Nanobody designs against a virion structural protein

The target is a virion structural protein, or possibly one domain of it: MSFTFTAPRKDPAATLDYEMDWSAVLSDGETITAQAVTCPDDDITISSVAQASGIVRWRVAGGTSGSSYPITVEITTSAGQVDQRTVSIPVRDR

The starting nanobody, numbered sequentially along its chain rather than by an antibody scheme: QVQLQESGGGLVQAGGSLRLSCAASGSSIYNYEAGWYRQAPGKQREFVAISLQGFSSYAGSVKGRFTISRDNAKNTVYLQMNSLEPEDTAVYYCNVERLTDEYWGQGTQVTVSA

The two are predicted to dock like this:
């Protein structure tokens, strides 16, 4: 069974920066060493992917009002662990 | 019912920092989108930041300078504002929202002097 998270909604005309806090799943001293943020749907654009201090950040533009977009965030940690979360970004008029 | 009380506003010089707090009472806000909006004189209220389930989203104008966070044990939402600019001068409002209900605070004034 997979568990789907829902991110804050986005207006189609907005360009918003999103953050995902991974610090609760990192052990003391463990850091993120690589990250990827992807969406299979071309309606949205993902850019400016970065991470610091256990937080992964990315920018989202576009999307069609009434749709939700699955964003997969994958991290690799300093302990060699690979983990991922998929979140739904609902696009709605605000 | 949820009641929201903002605090932490005030006068600060450009380049300074403030932390706003929004204490919620009545019910837990764990499962709400919790956010900050602001309204400068003569302008429409604008989105600043929101947080839901460990995720945050920010207006581009505050990227890298502002951080929203939550303390669920205190039922409180925070906005850490760094590198403040005169353009950040506004009344800041706390909001919690889910599909069926929404609550606002009364607002706290932030004034950034040159």

All structures and binding effects described here are computed, and none is measured.

1. The first design makes two edits in the binder's CDR2, G54->I and S57->I, and is predicted to be strongly affinity-enhancing. G54 only grazes the target, whereas I54 packs against target F5 and M20 and forms a backbone hydrogen bond with D21. I57 gives up serine's hydrogen bond to the target D17 backbone, keeps the contact with Y18, and adds packing on P8 and D17. Burying more nonpolar surface probably helps, though the credit cannot be divided between the edits. Both are carried forward.

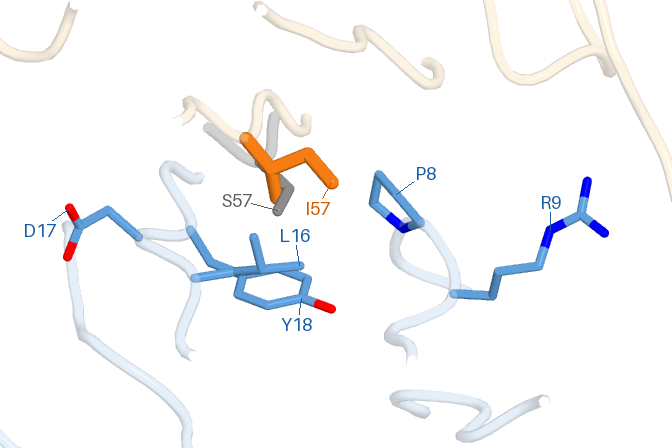
Binder edit S57->I near target P8, L16, D17 and Y18, with the old side chain gray, the new one orange and target residues blue. Throughout, dashed lines are the polar contacts of just the one model drawn; some don't hold up in repeat predictions, and the text doesn't count them.

2. Carrying I57->R in CDR2 and E97->Y in CDR3, the binder is probably far weaker than the best design so far. No reliable pose emerges, so the new contacts are unknown. One edit puts a charge where isoleucine lies against target P8 and Y18, and the other removes salt bridges to target R9 and R94. Either could be responsible, and both are dropped.

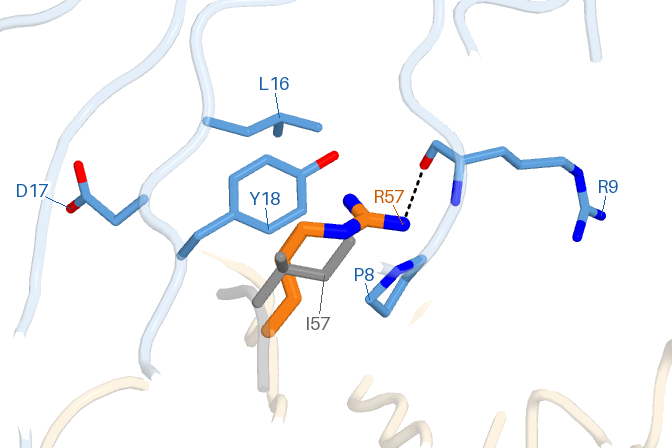
Binder edit I57->R near target P8, L16, D17 and Y18.

3. With E97->V alone, predicted affinity falls. Valine makes no lasting contact with the target, so the glutamate's salt bridges to R9 and R94 disappear, and binder E33 also loses its bridge to R94. An acidic side chain appears to be valuable beside these two arginines, and E97 stays.

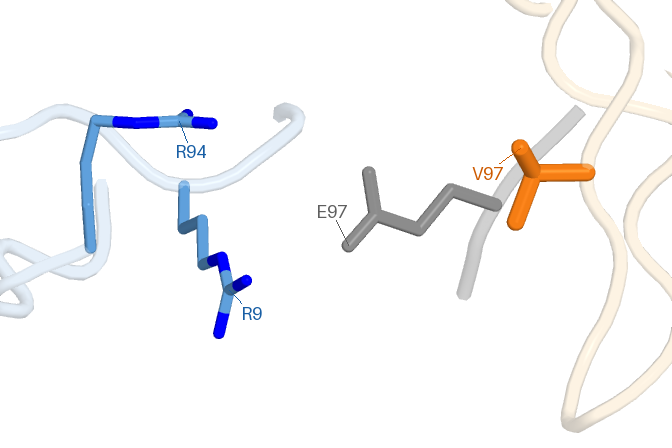
Binder edit E97->V near target R9 and R94.

4. I50->P, in CDR2, is a probable impairment, and a large one. I50 rests against target P8, and the variant cannot be placed on the target with confidence. Proline has less reach and no backbone NH, so it may both remove that packing and distort the strand leading into the binder's loop. I50 is kept.

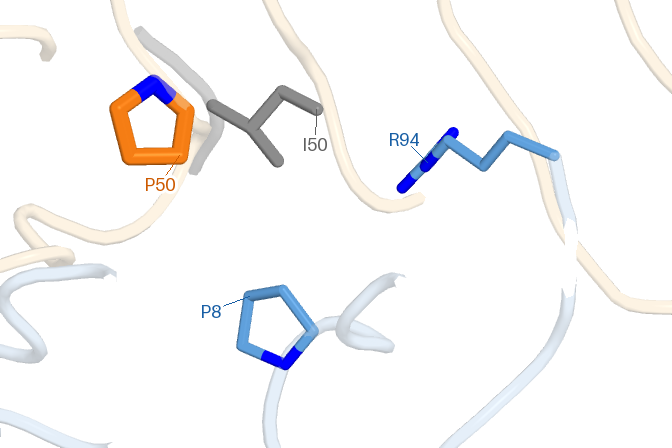
Binder edit I50->P, laid onto the earlier design's pose, near target P8 and R94.

5. Variant L52->I, also in CDR2, is modelled as a severely compromised binder. L52 packs on target A7 and P8, while its isomer yields no dependable pose. Isoleucine is similarly hydrophobic but branches closer to the backbone, which suggests that shape matters here. The edit is discarded.

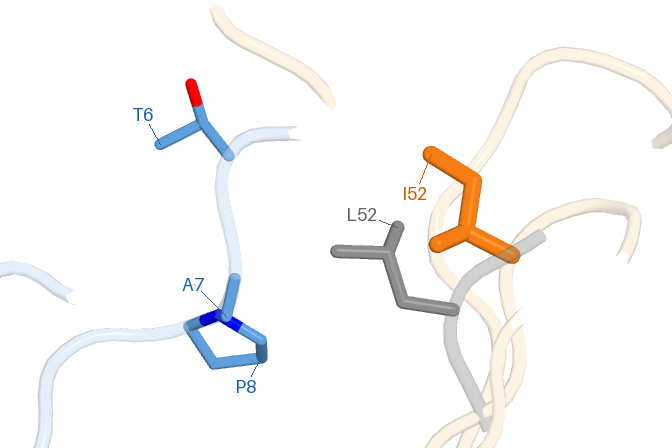
Binder edit L52->I near target T6, A7 and P8.

6. The CDR2 edit Y58->R is predicted to be strongly affinity-reducing. Binder Y58 hydrogen-bonds backbone to backbone with target D17 and lays its side chain against E19. Arginine might seem a natural partner for those acidic residues, but the complex is too uncertain to show any pairing. Losing the ring's packing is one possible cause, and tyrosine stays.

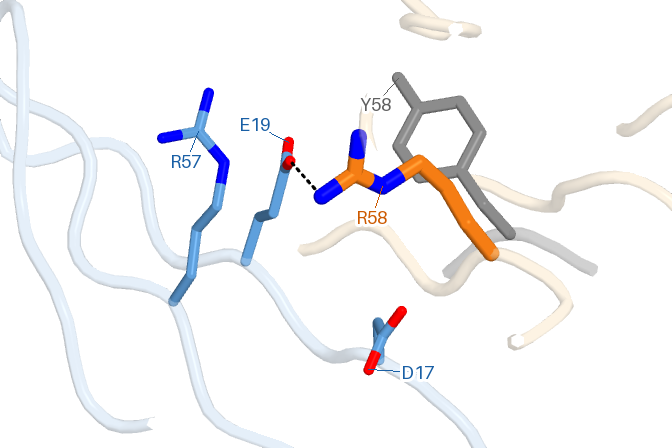
Binder edit Y58->R near target D17, E19 and R57.

7. With the opposite charge, Y58->E, the binder is probably much weaker than the best design so far. The backbone bond to target D17 survives, but packing on E19 gives way to two negative charges close together. Binder S56 gains a hydrogen bond to E19, while I54 loses target M20 and E97 loses its bridge to R94. Repulsion may add to the cost of removing the ring, and the edit is dropped.

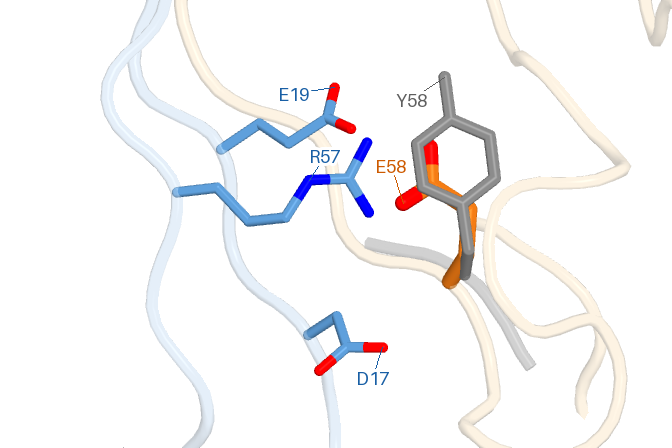
Binder edit Y58->E near target D17, E19 and R57.

8. As a result of L52->F, predicted affinity is essentially neither gained nor lost. Phenylalanine keeps the packing on target P8 but loses A7. Elsewhere, binder Y37 gains a hydrogen bond to target R94 and I57 reaches L16. Position 52 seems to have room for a ring, so limited space is unlikely to be the whole story behind the isoleucine result. With no clear gain, L52 remains.

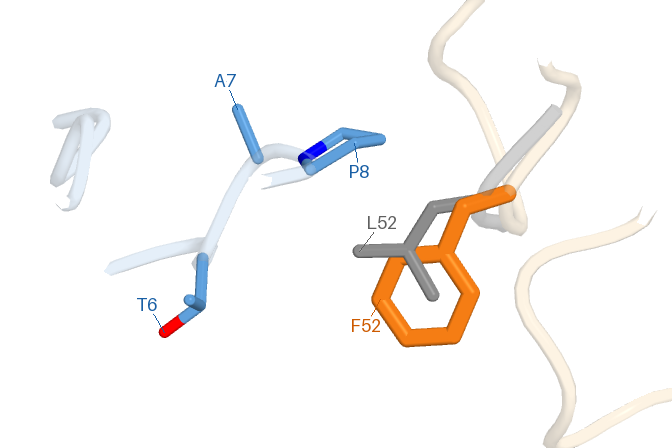
Binder edit L52->F near target T6, A7 and P8.

9. I54->H is a probable impairment of binding. Histidine preserves the backbone hydrogen bond with target D21 but loses isoleucine's packing on F5 and M20. Those nonpolar side chains presumably suit an aliphatic partner better than a polar ring, so I54 appears to contribute more than its backbone. It is kept.

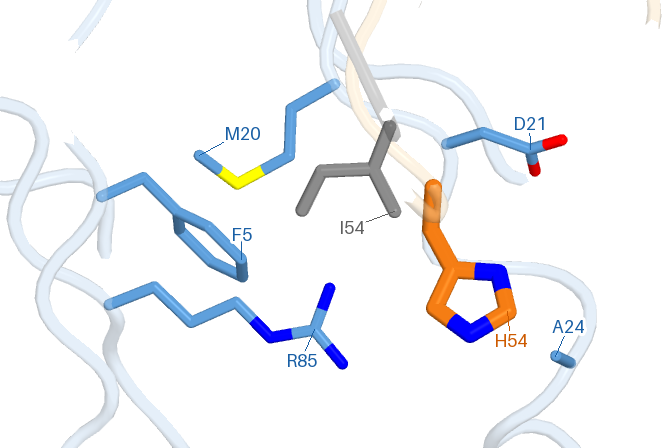
Binder edit I54->H near target F5, M20, D21 and R85.

10. Variant F55->L, in CDR2, is predicted to be an improved binder. Phenylalanine touches target F5, T6, A7, P8, M20 and V87. Leucine keeps F5 and A7 and trades the others for Y18 and W58, while binder I57 picks up L16. The gain comes even though binder E33 loses its hydrogen bond to R9 and its salt bridges to R9 and R94. The smaller side chain may simply fit this hydrophobic patch better. L55 joins the best design so far.

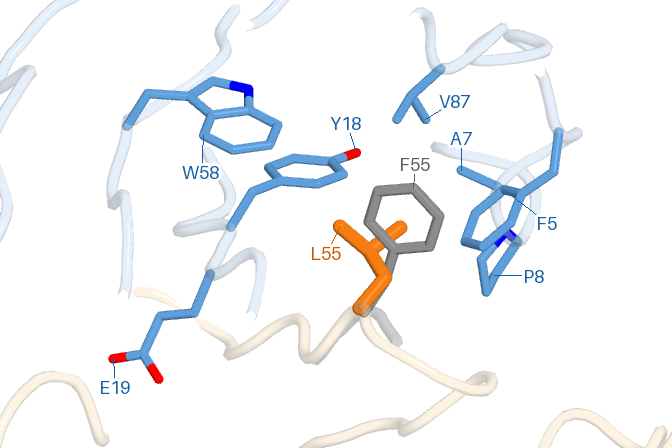
Binder edit F55->L near target F5, A7, Y18, W58 and V87.

11. Y58->G is classed by the prediction as strongly affinity-reducing. Glycine still makes the backbone bond with target D17 but has no side chain to lay on E19. Binder L55 also loses target W58, and framework residue K63 stops packing on D17. Since no charge is introduced, this points to the tyrosine itself, both for its packing and perhaps for steadying the strand. Y58 stays.

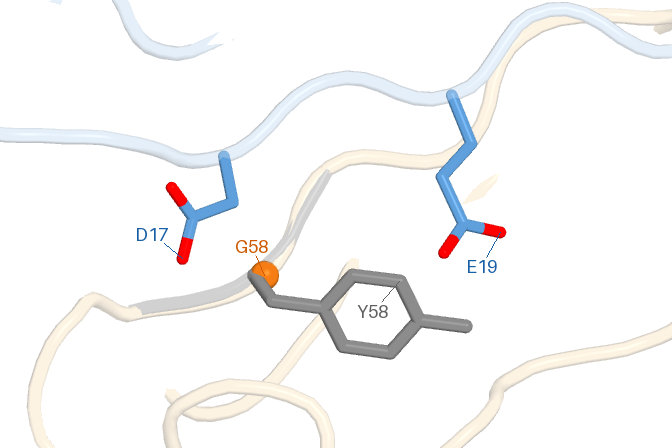
Binder edit Y58->G near target D17 and E19.

12. Carrying L55->M and Y58->S, the binder is probably far weaker than the best design so far. There is no trustworthy pose to show what replaces leucine's contacts with the target's hydrophobic patch or tyrosine's with E19. Given the earlier edits at binder position 58, serine could be enough to explain the drop, which leaves methionine's effect unknown. Neither is kept.

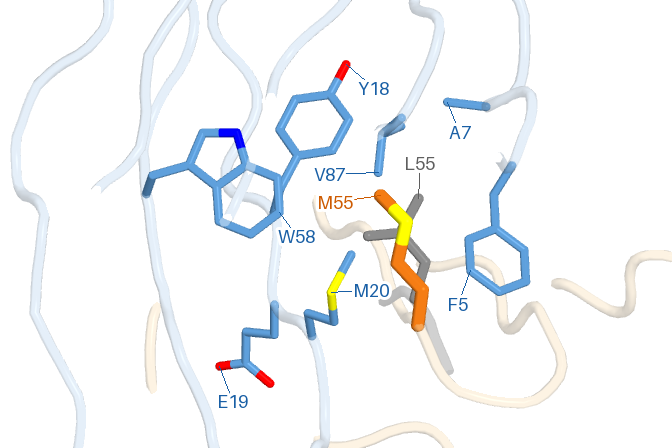
Binder edit L55->M near target F5, A7, Y18, M20 and W58.

13. As a result of L99->D in CDR3, the binder gains predicted affinity. Neither leucine nor aspartate makes a persistent contact with the target, so the contacts do not explain the improvement. An effect on the loop's conformation or the binder's overall charge is possible but speculative. D99 is carried forward.

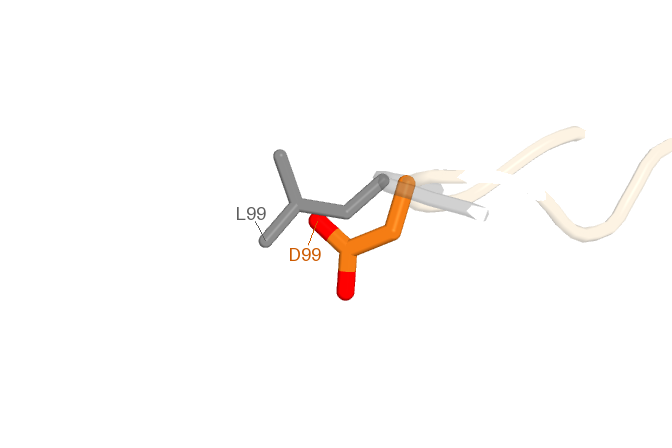
Binder edit L99->D, with no target residue close enough to be drawn.

14. E33->L in CDR1, together with the reversions I54->G and L55->F, is a probable impairment, and a large one. The pose shifts, and L33 only brushes target T6 and P8 where glutamate packed on P8. G54 keeps the backbone bond to target D21 but loses M20 and R85, while F55 exchanges F5 and A7 for M20, W58 and V87. Binder L52 and I57 both lose P8, and I57 loses L16 too. Packing seems to loosen across the loop, with no single edit isolated as the cause. All three are dropped.

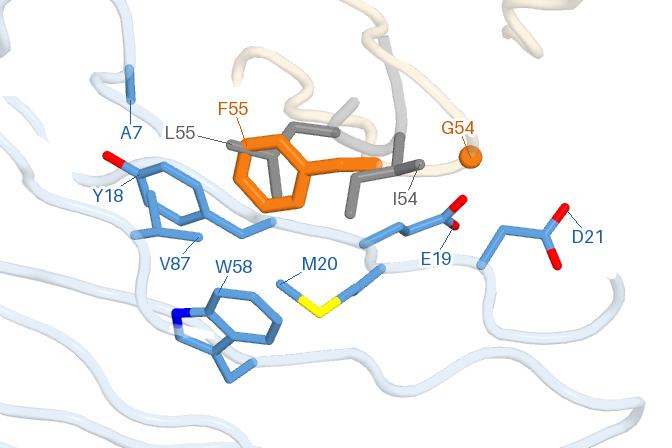
Binder edits L55->F and I54->G near target A7, M20, D21, W58 and V87.

15. The variant combining I50->F, I54->A and Y58->W is modelled as a badly compromised binder. Its placement on the target is uncertain, leaving no new contacts to read. The edits enlarge the residues facing target P8 and E19 and shrink the one facing M20 and R85. Any of them could disturb the fit, so tryptophan cannot be judged on its own. None is retained.

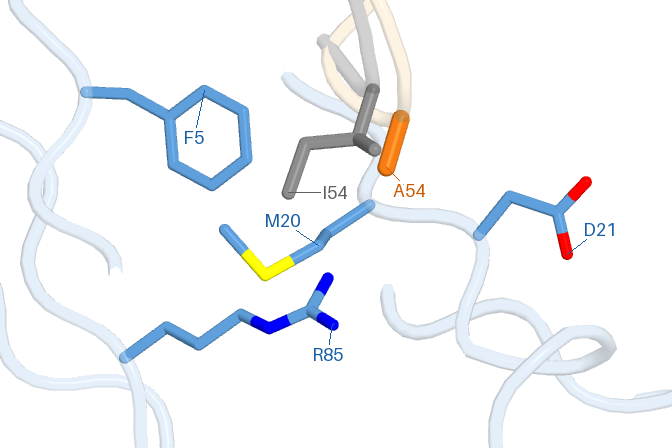
Binder edit I54->A near target F5, M20, D21 and R85.

16. The CDR2 edits L52->Y, Q53->L and S56->A are together predicted to be affinity-enhancing. Each new residue keeps its predecessor's partners: Y52 packs on target F5 and P8, L53 packs on F5, and A56 holds the backbone bond with E19. The one addition is that binder I54 packs on F5 again. A closer nonpolar fit around that ring is a plausible reason, but the contacts change little and no edit can be singled out. All three are carried forward.

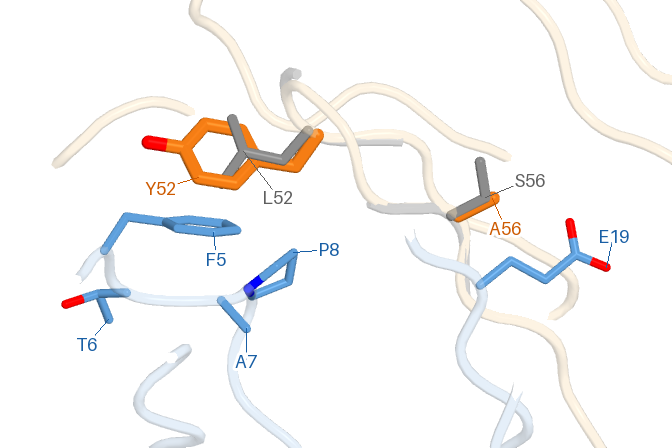
Binder edits L52->Y and S56->A near target F5, P8 and E19.

17. Carrying Y58->R on this newer background, the binder is probably weaker than the best design so far. This time a pose is available, in which arginine keeps the backbone bond with target D17 and forms a salt bridge with E19. That bridge apparently does not repay the lost tyrosine packing, perhaps because water competes for exposed charges. Y58 is kept.

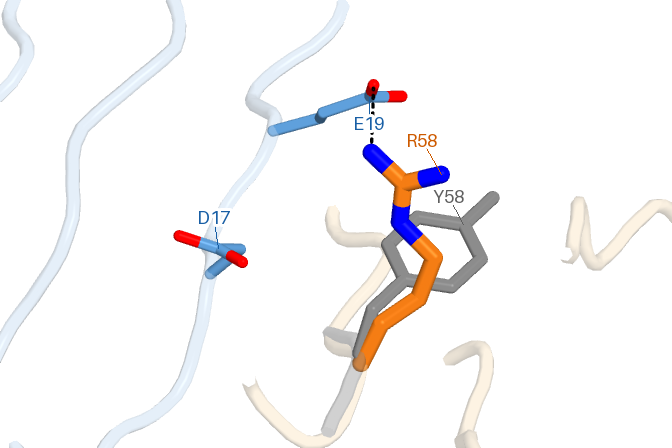
Binder edit Y58->R near target D17 and E19.

18. With I57->A, predicted affinity declines. Isoleucine spans target P8, L16 and Y18, whereas alanine reaches only Y18. Binder L55 also trades its contact with target F5 for V87. The larger side chain seems to be needed to fill this nonpolar space, and I57 stays.

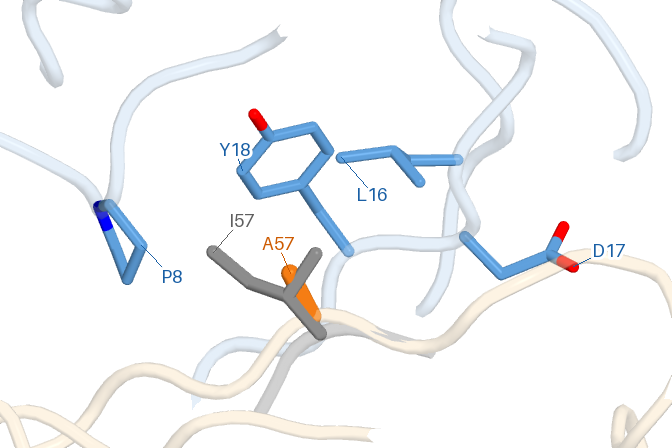
Binder edit I57->A near target P8, L16, D17 and Y18.

The best design overall is design 16, which carries L52->Y, Q53->L, G54->I, F55->L, S56->A, S57->I and L99->D. It has a confidently modelled interface and is predicted to bind far better than the starting nanobody.

Its sequence is: QVQLQESGGGLVQAGGSLRLSCAASGSSIYNYEAGWYRQAPGKQREFVAISYLILAIYAGSVKGRFTISRDNAKNTVYLQMNSLEPEDTAVYYCNVERDTDEYWGQGTQVTVSA

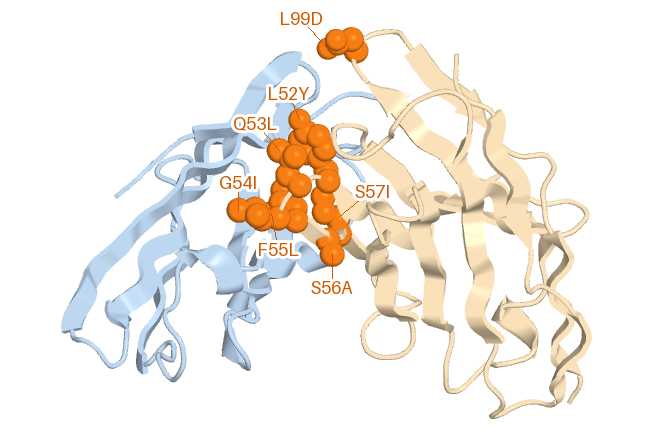
The final complex, with the target pale blue, the binder pale orange and side chains that differ from the start as orange spheres.

Against this target, the predictions favor a CDR2 that pairs with an exposed strand and covers the hydrophobic surface beside it. Binder positions 54, 56 and 58 make backbone hydrogen bonds to target D21, E19 and D17. The preferred side chains are isoleucine at 54 against target F5, M20 and R85, leucine at 55 against F5, A7 and M20, and isoleucine at 57 against P8, L16 and Y18. Binder I50 and Y52 cover target P8, and Y52 and L53 meet F5. Position 52 also accepts leucine or phenylalanine, while Y52, L53 and A56 are supported only as a set.

The predictions also favor tyrosine at binder position 58, packed on target E19, and glutamate at 97, paired with target R9. Aspartate at 99 is preferred to leucine for reasons the contacts do not reveal. Framework residues Y37, F47 and K63 meet target R94, L16 and D17 respectively, but are untested. The edits to avoid, on these predictions, are proline at binder position 50, isoleucine at 52, histidine at 54, alanine at 57, valine at 97, and glycine or a charged residue at 58, even an arginine that can form a salt bridge.